Side-chain changes in a minibinder against ComFB

The target is competence protein ComFB from Bacillaceae.

Target sequence: MVTNAMERIINDLLDEYKNRLSLTCTCNECLDDILALTLNGIKPRYVTNPDKVMYVKAEYFDKQQMTSLLVRLAECAKFVSDHPTCKTQTKEHDPYSLPNLS

Starting minibinder: NPRLARIVKTIKILISIIMAFLRMAKKYSREDIKEYLRNAVLIFRNKGEDVYITFSGAFSKLISEAKDPKEKKLIKLMREIWLEVMRDINQ

Co-folded model of the target and the binder:
Amino acid sequence: MVTNAMERIINDLLDEYKNRLSLTCTCNECLDDILALTLNGIKPRYVTNPDKVMYVKAEYFDKQQMTSLLVRLAECAKFVSDHPTCKTQTKEHDPYSLPNLS
Amino acid sequence: NPRLARIVKTIKILISIIMAFLRMAKKYSREDIKEYLRNAVLIFRNKGEDVYITFSGAFSKLISEAKDPKEKKLIKLMREIWLEVMRDINQ
Repeated sequence: MVTNAMERIINDLLDEYKNRLSLTCTCNECLDDILALTLNGIKPRYVTNPDKVMYVKAEYFDKQQMTSLLVRLAECAKFVSDHPTCKTQTKEHDPYSLPNLS
Repeated sequence: NPRLARIVKTIKILISIIMAFLRMAKKYSREDIKEYLRNAVLIFRNKGEDVYITFSGAFSKLISEAKDPKEKKLIKLMREIWLEVMRDINQ
């Protein structure tokens, strides 16, 4: 089965560091938005065997490559926090029309 | 002011990165953390950011907001390591 190894790597990275990323919302929709935005800006690494994901992951023991992933993840987290698609989080605090003062 | 808005945005991103490095610092040597900081400085410099203003601002905000004395001490140590990186890069 062909899979993009970076999906597992970024998901694990997001799960490990989500409490350090200054997220305004940690709902599954916001986390999925961060994951998708992050993945779309990095080179995919397709593998045909799940055991090969570990070989791809080992490349990120290199500190330069790991730092690049963390920077991308932090940038995407900031973007999603500023532009959430979870509208229930951004509901206006006007459930009752403004008083008519005209 | 677009320049100030860019600086503020970069500072907020750097705060997240520094907090992630604090989690790493529990598992890694000082020299490893210095290499992570060097890589981050180079990435943001290559993006055209003023790394002195932005990293200094991020550390200042983290230090002023830290409530746990042990965490505050670690952030100050990382700032000292960052200053070493800046000297290395400028020399």

Every structure and binding outcome described here is a computed prediction rather than a measurement.

1. F44D puts an aspartate in the binder's second helix, where Phe44 rests against the target's Val71. The variant ranks far worse than the starting design, which remains the running best. No reliable bound arrangement is predicted, so there are no new contacts to read. The likely problem is that a short, charged group cannot cover a valine as a phenyl ring does, and is costly to remove from water.

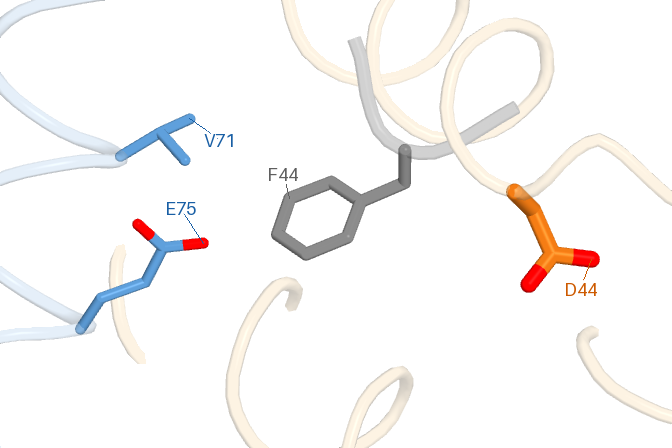
F44D laid onto the earlier design's pose, with the old side chain in gray, the new one in orange, and target Val71 and Glu75 in blue. These views use one predicted model apiece and draw its polar contacts as dashes; some don't hold up in repeat predictions, and the text doesn't count them.

2. Binder Glu35, also in helix 2, lies against the target's Lys63 and forms a salt bridge with it. With E35Y, the design ranks far worse than the running best. Its placement on the target becomes uncertain. Losing the negative charge beside that lysine may be responsible, as may the bulk of the ring.

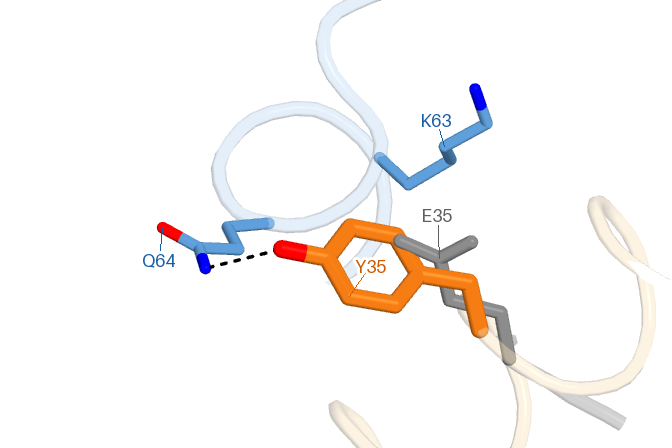
E35Y shown with target Lys63 and Gln64.

3. K47G removes the helix 2 lysine that pairs with the target's Glu75. This variant ranks far worse, and no dependable complex emerges. Glycine cannot make the salt bridge and also tends to destabilize helices, so either effect could account for the drop.

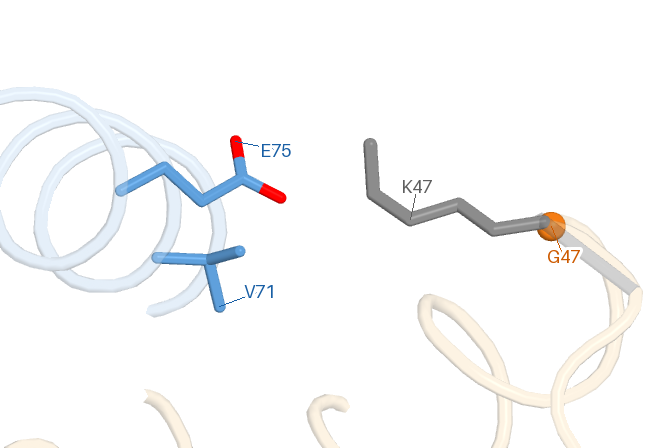
K47G overlaid on the earlier design's pose, with target Val71 and Glu75.

4. R23E reverses a charge in helix 1. The binder's Arg23 touches target Glu16 and Tyr17, forming a salt bridge with Glu16 and a hydrogen bond to its backbone. The variant ranks far better and becomes the running best. Glu23 keeps the Tyr17 contact and pairs with target Arg20, while binder Lys27 takes over the bridge to Glu16. The gain probably comes from giving both target charges a partner, especially since Arg20 also has the binder's positive Lys26 nearby.

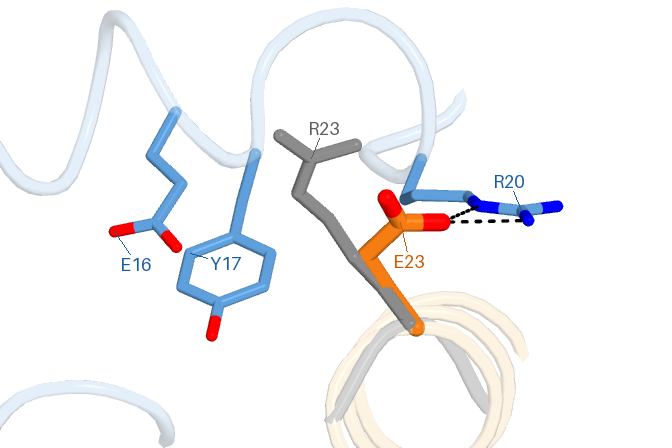
R23E shown with target Glu16, Tyr17 and Arg20.

5. Earlier in helix 1, binder Lys9 only grazes the target's Lys78. K9Y ranks better and is carried forward with R23E. The tyrosine now lies against Lys78. A plausible reading is that the ring offers a broad surface to the lysine's hydrocarbon stem, while the mutation also removes a positive charge from beside another.

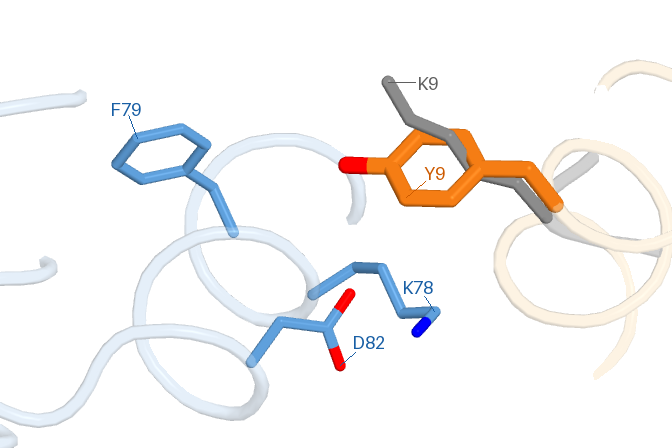
K9Y shown with target Lys78, Phe79 and Asp82.

6. Y36R replaces the helix 2 tyrosine that sits against target Lys63 and Met66. The result ranks worse than the running best. Arginine still reaches Lys63 but loses Met66. It probably suits this spot poorly because it gives up a ring's contact with methionine and brings a positive charge up to a lysine.

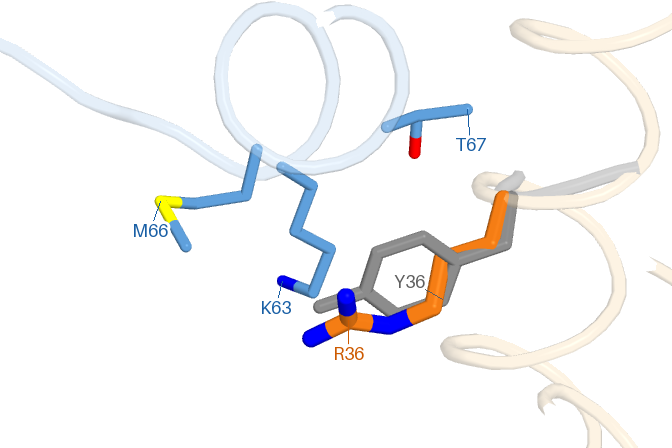
Y36R shown with target Lys63, Met66 and Thr67.

7. In helix 1, binder Ile13 nestles against the target's Ala74, Glu75 and Lys78. I13D ranks far worse, and the prediction no longer settles on a trustworthy binding position. Aspartate likely removes useful nonpolar surface while putting a negative charge near Glu75, a cost that the neighboring Lys78 does not appear to offset.

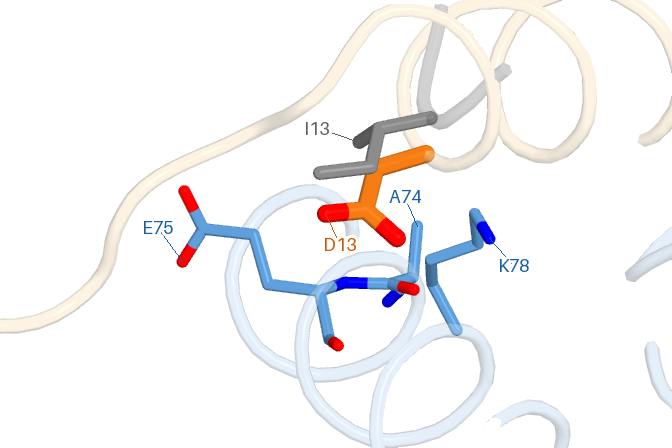
I13D superimposed on the earlier design's pose, with target Ala74, Glu75 and Lys78.

8. M19E introduces an acid in helix 1, where binder Met19 leans on the target's Arg20. The ranking is about the same, so the running best keeps methionine. Glu19 holds the contact and adds a salt bridge to Arg20. That bridge may be worth little because the arginine already has a partner in binder Glu23.

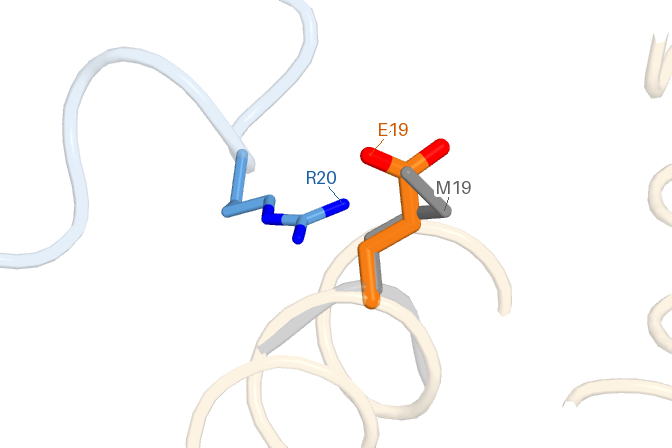
M19E shown with target Arg20.

9. S64R changes a serine in the binder's third helix that has no consistent contact with the target. The variant ranks about level with the running best and is not kept. Arginine finds no steady partner either, presumably because this position lies away from the interface.

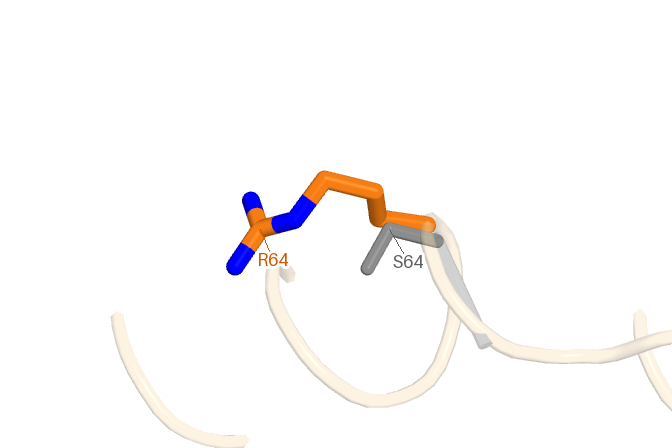
S64R, with no target residue close enough to be drawn.

10. Binder Ala40, in helix 2, just brushes the target's Thr67, and A40M lengthens it considerably. The design ranks far worse. Met40 makes fuller contact with Thr67, and elsewhere binder Glu23 settles against target Arg20, but the bridge from binder Lys27 to target Glu16 disappears. These changes along another helix suggest that methionine needs more room than is available and shifts how the binder sits.

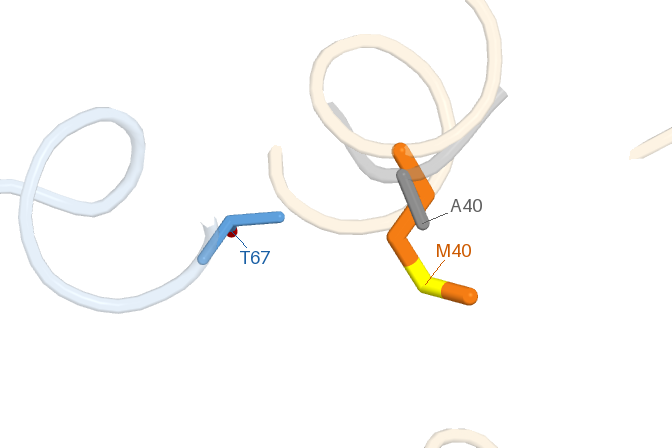
A40M shown with target Thr67.

11. E35D shortens the helix 2 acid that touches and pairs with target Lys63. There is little change in rank, and Glu35 stays. Aspartate preserves both the contact and the salt bridge. Taken with E35Y, this suggests that an acid of either length fits here, perhaps because the flexible lysine can adjust its reach.

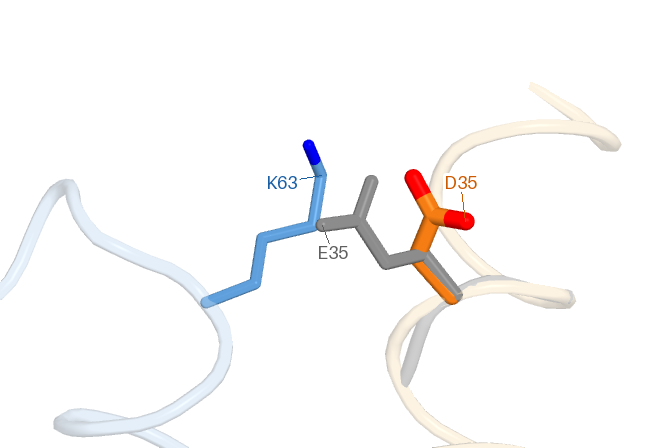
E35D shown with target Lys63.

12. Y36D puts an acid in place of the binder tyrosine that contacts target Lys63 and Met66. It ranks far worse than the running best. Asp36 does form a salt bridge with Lys63, but the ring's packing is gone. The binder also loses Asp32's bridge to Lys63, Asn39's hydrogen bond to the Lys63 backbone, and Lys27's bridge to target Glu16. The new charge pair seems to come at the expense of a more useful network.

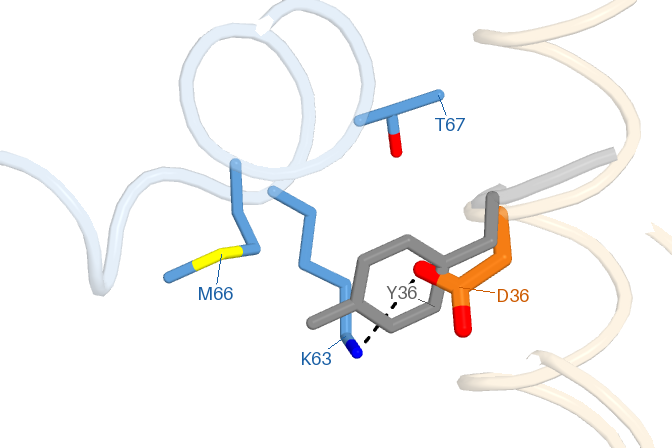
Y36D shown with target Lys63, Met66 and Thr67.

13. A20I enlarges a helix 1 alanine that touches the target's Tyr17. This variant ranks better, so the running best now carries K9Y/A20I/R23E. Ile20 keeps the Tyr17 contact and extends to target Leu70. The branched, nonpolar side chain probably fills hydrophobic space that alanine leaves empty.

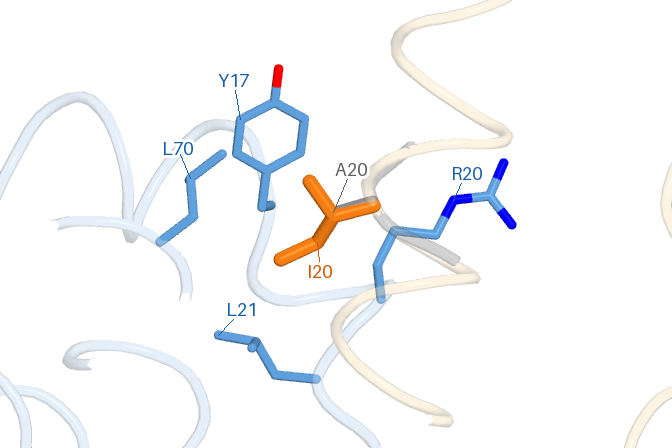
A20I shown with target Tyr17, Arg20, Leu21 and Leu70.

14. M19Q swaps the binder methionine beside target Arg20 for a neutral, polar side chain of similar length. The ranking hardly moves, and the mutation is left behind. Gln19 still lies against Arg20, so that contact does not appear to need methionine. Binder Glu35 loses its salt bridge to target Lys63 with no evident cost, which hints that the drop with E35Y involves more than that bridge alone.

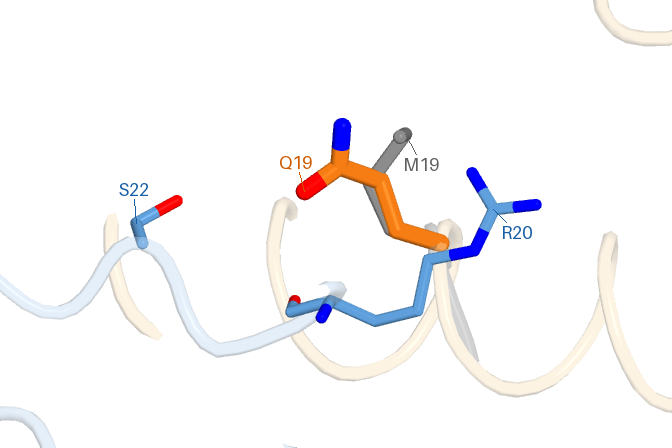
M19Q shown with target Arg20 and Ser22.

15. With M19D, a short acid replaces the same methionine next to the target's Arg20. The variant ranks about even with the running best, which stays as it is. Like glutamate, Asp19 touches Arg20 and forms a salt bridge with it. Again, an extra acidic partner for this arginine seems to add little.

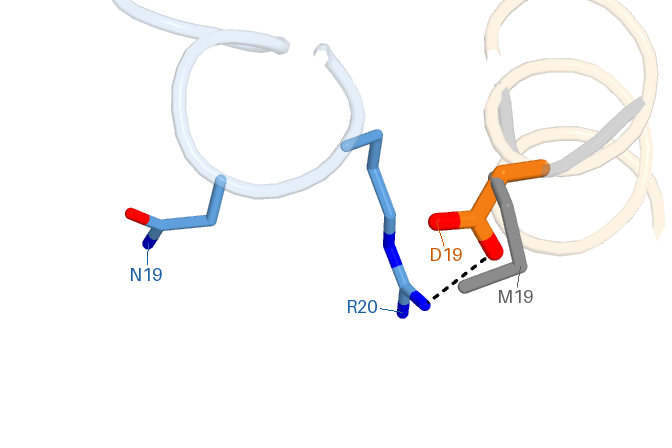
M19D shown with target Asn19 and Arg20.

16. I20W places tryptophan where binder Ile20 meets target Tyr17 and Leu70. The design ranks far worse. Trp20 keeps those contacts and also reaches target Leu21 and Leu73, but binder Met24 loses its contact with Tyr17. With isoleucine ahead of both alanine and tryptophan, the likely explanation is a space of limited size, in which a large, rigid ring disturbs the surrounding fit.

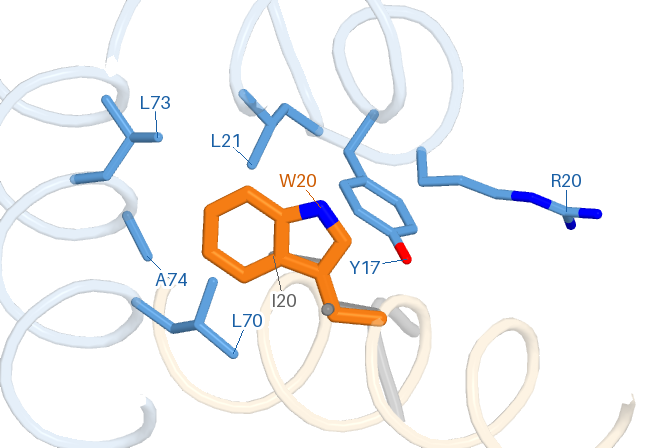
I20W shown with target Tyr17, Arg20, Leu21, Leu70, Leu73 and Ala74.

17. Y36N exchanges the binder ring lying against target Lys63 and Met66 for a small amide. This one ranks worse. Asn36 only skims target Lys63 and Thr67. Binder Ile20 gains contact with target Arg20, but binder Glu35 loses its bridge to Lys63 and Asn39 its hydrogen bond to that residue's backbone. Positive, negative and neutral replacements all lose Met66 and all rank lower, which points to the tyrosine's size and packing as the useful features.

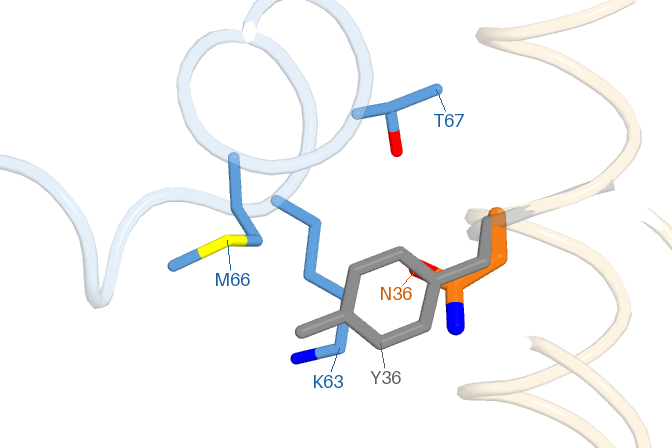
Y36N shown with target Lys63, Met66 and Thr67.

18. M19A trims the binder side chain that rests on target Arg20 down to a methyl group. The rank is essentially unchanged, and Met19 is retained. Even alanine still touches Arg20. Since glutamate, glutamine and aspartate fare similarly, this position probably contributes little that depends on its side chain.

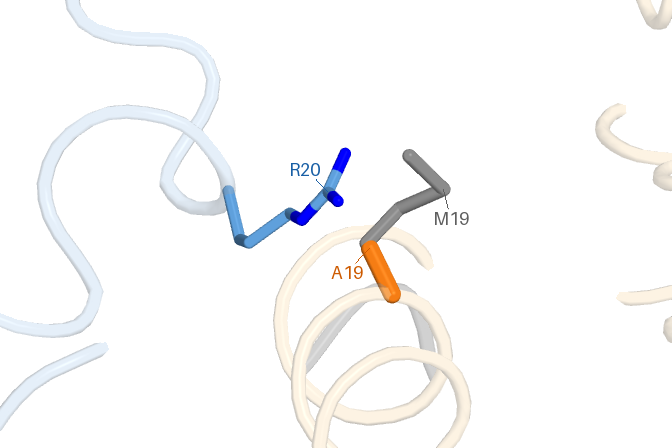
M19A shown with target Arg20.

19. In the running best, binder Glu23 contacts target Tyr17 and Arg20 and forms a salt bridge with the latter. E23D ranks about the same and is not carried forward. Asp23 keeps the contact and bridge with Arg20, but neither it nor binder Met24 now rests against Tyr17, while binder Ile20 picks up contact with Arg20. Negative charge appears to matter more here than side-chain length.

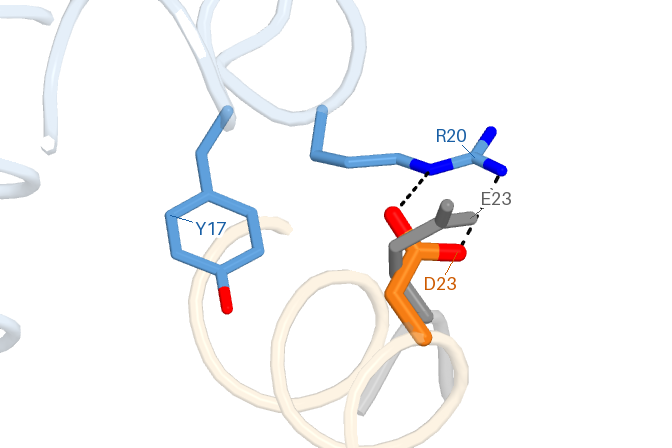
E23D shown with target Tyr17 and Arg20.

The best design overall is K9Y/A20I/R23E. It ranks far better than the starting design, and its interface is predicted with confidence.

Final sequence: NPRLARIVYTIKILISIIMIFLEMAKKYSREDIKEYLRNAVLIFRNKGEDVYITFSGAFSKLISEAKDPKEKKLIKLMREIWLEVMRDINQ

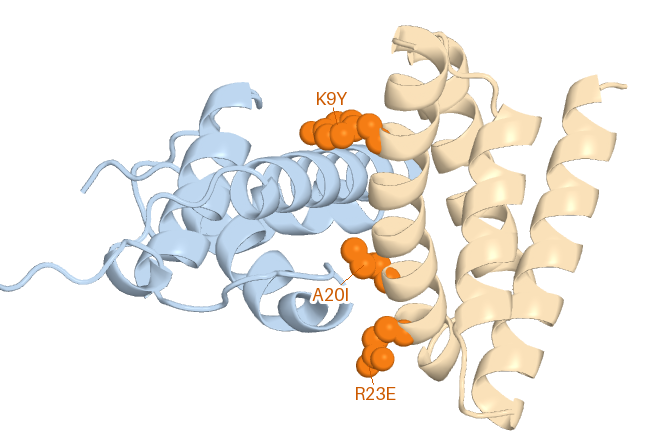
The whole final complex, with the target in pale blue, the binder in pale orange, and the side chains that differ from the start as orange spheres.

Against ComFB, the predictions favor a binder that presents a closely fitted nonpolar surface on helices 1 and 2, with complementary charges around it. On helix 1, that means an acid of either length at position 23 for target Arg20, an arrangement in which binder Lys27 pairs with target Glu16. Position 20 does best with a medium-sized hydrophobic residue, isoleucine, reaching target Tyr17 and Leu70. Tyrosine is preferred to lysine at position 9 beside target Lys78, and isoleucine to aspartate at position 13 against target Ala74, Glu75 and Lys78.

On helix 2, the predictions favor keeping the aromatic Tyr36 against target Lys63 and Met66, and Phe44 against target Val71. They also favor glutamate or aspartate at position 35 near Lys63, lysine at position 47 for target Glu75, and a small residue at position 40 next to target Thr67. Elsewhere, binder positions 19 and 64 are indifferent to the replacements tried.

The changes to avoid, on these predictions, are aspartate in place of the packing residues at 13, 36 and 44, other polar replacements for Tyr36, tyrosine at 35, glycine at 47, and excess bulk at 20 or 40. An added contact or salt bridge is not enough to improve predicted binding, so each mutation is best judged together with what happens to the rest of the interface.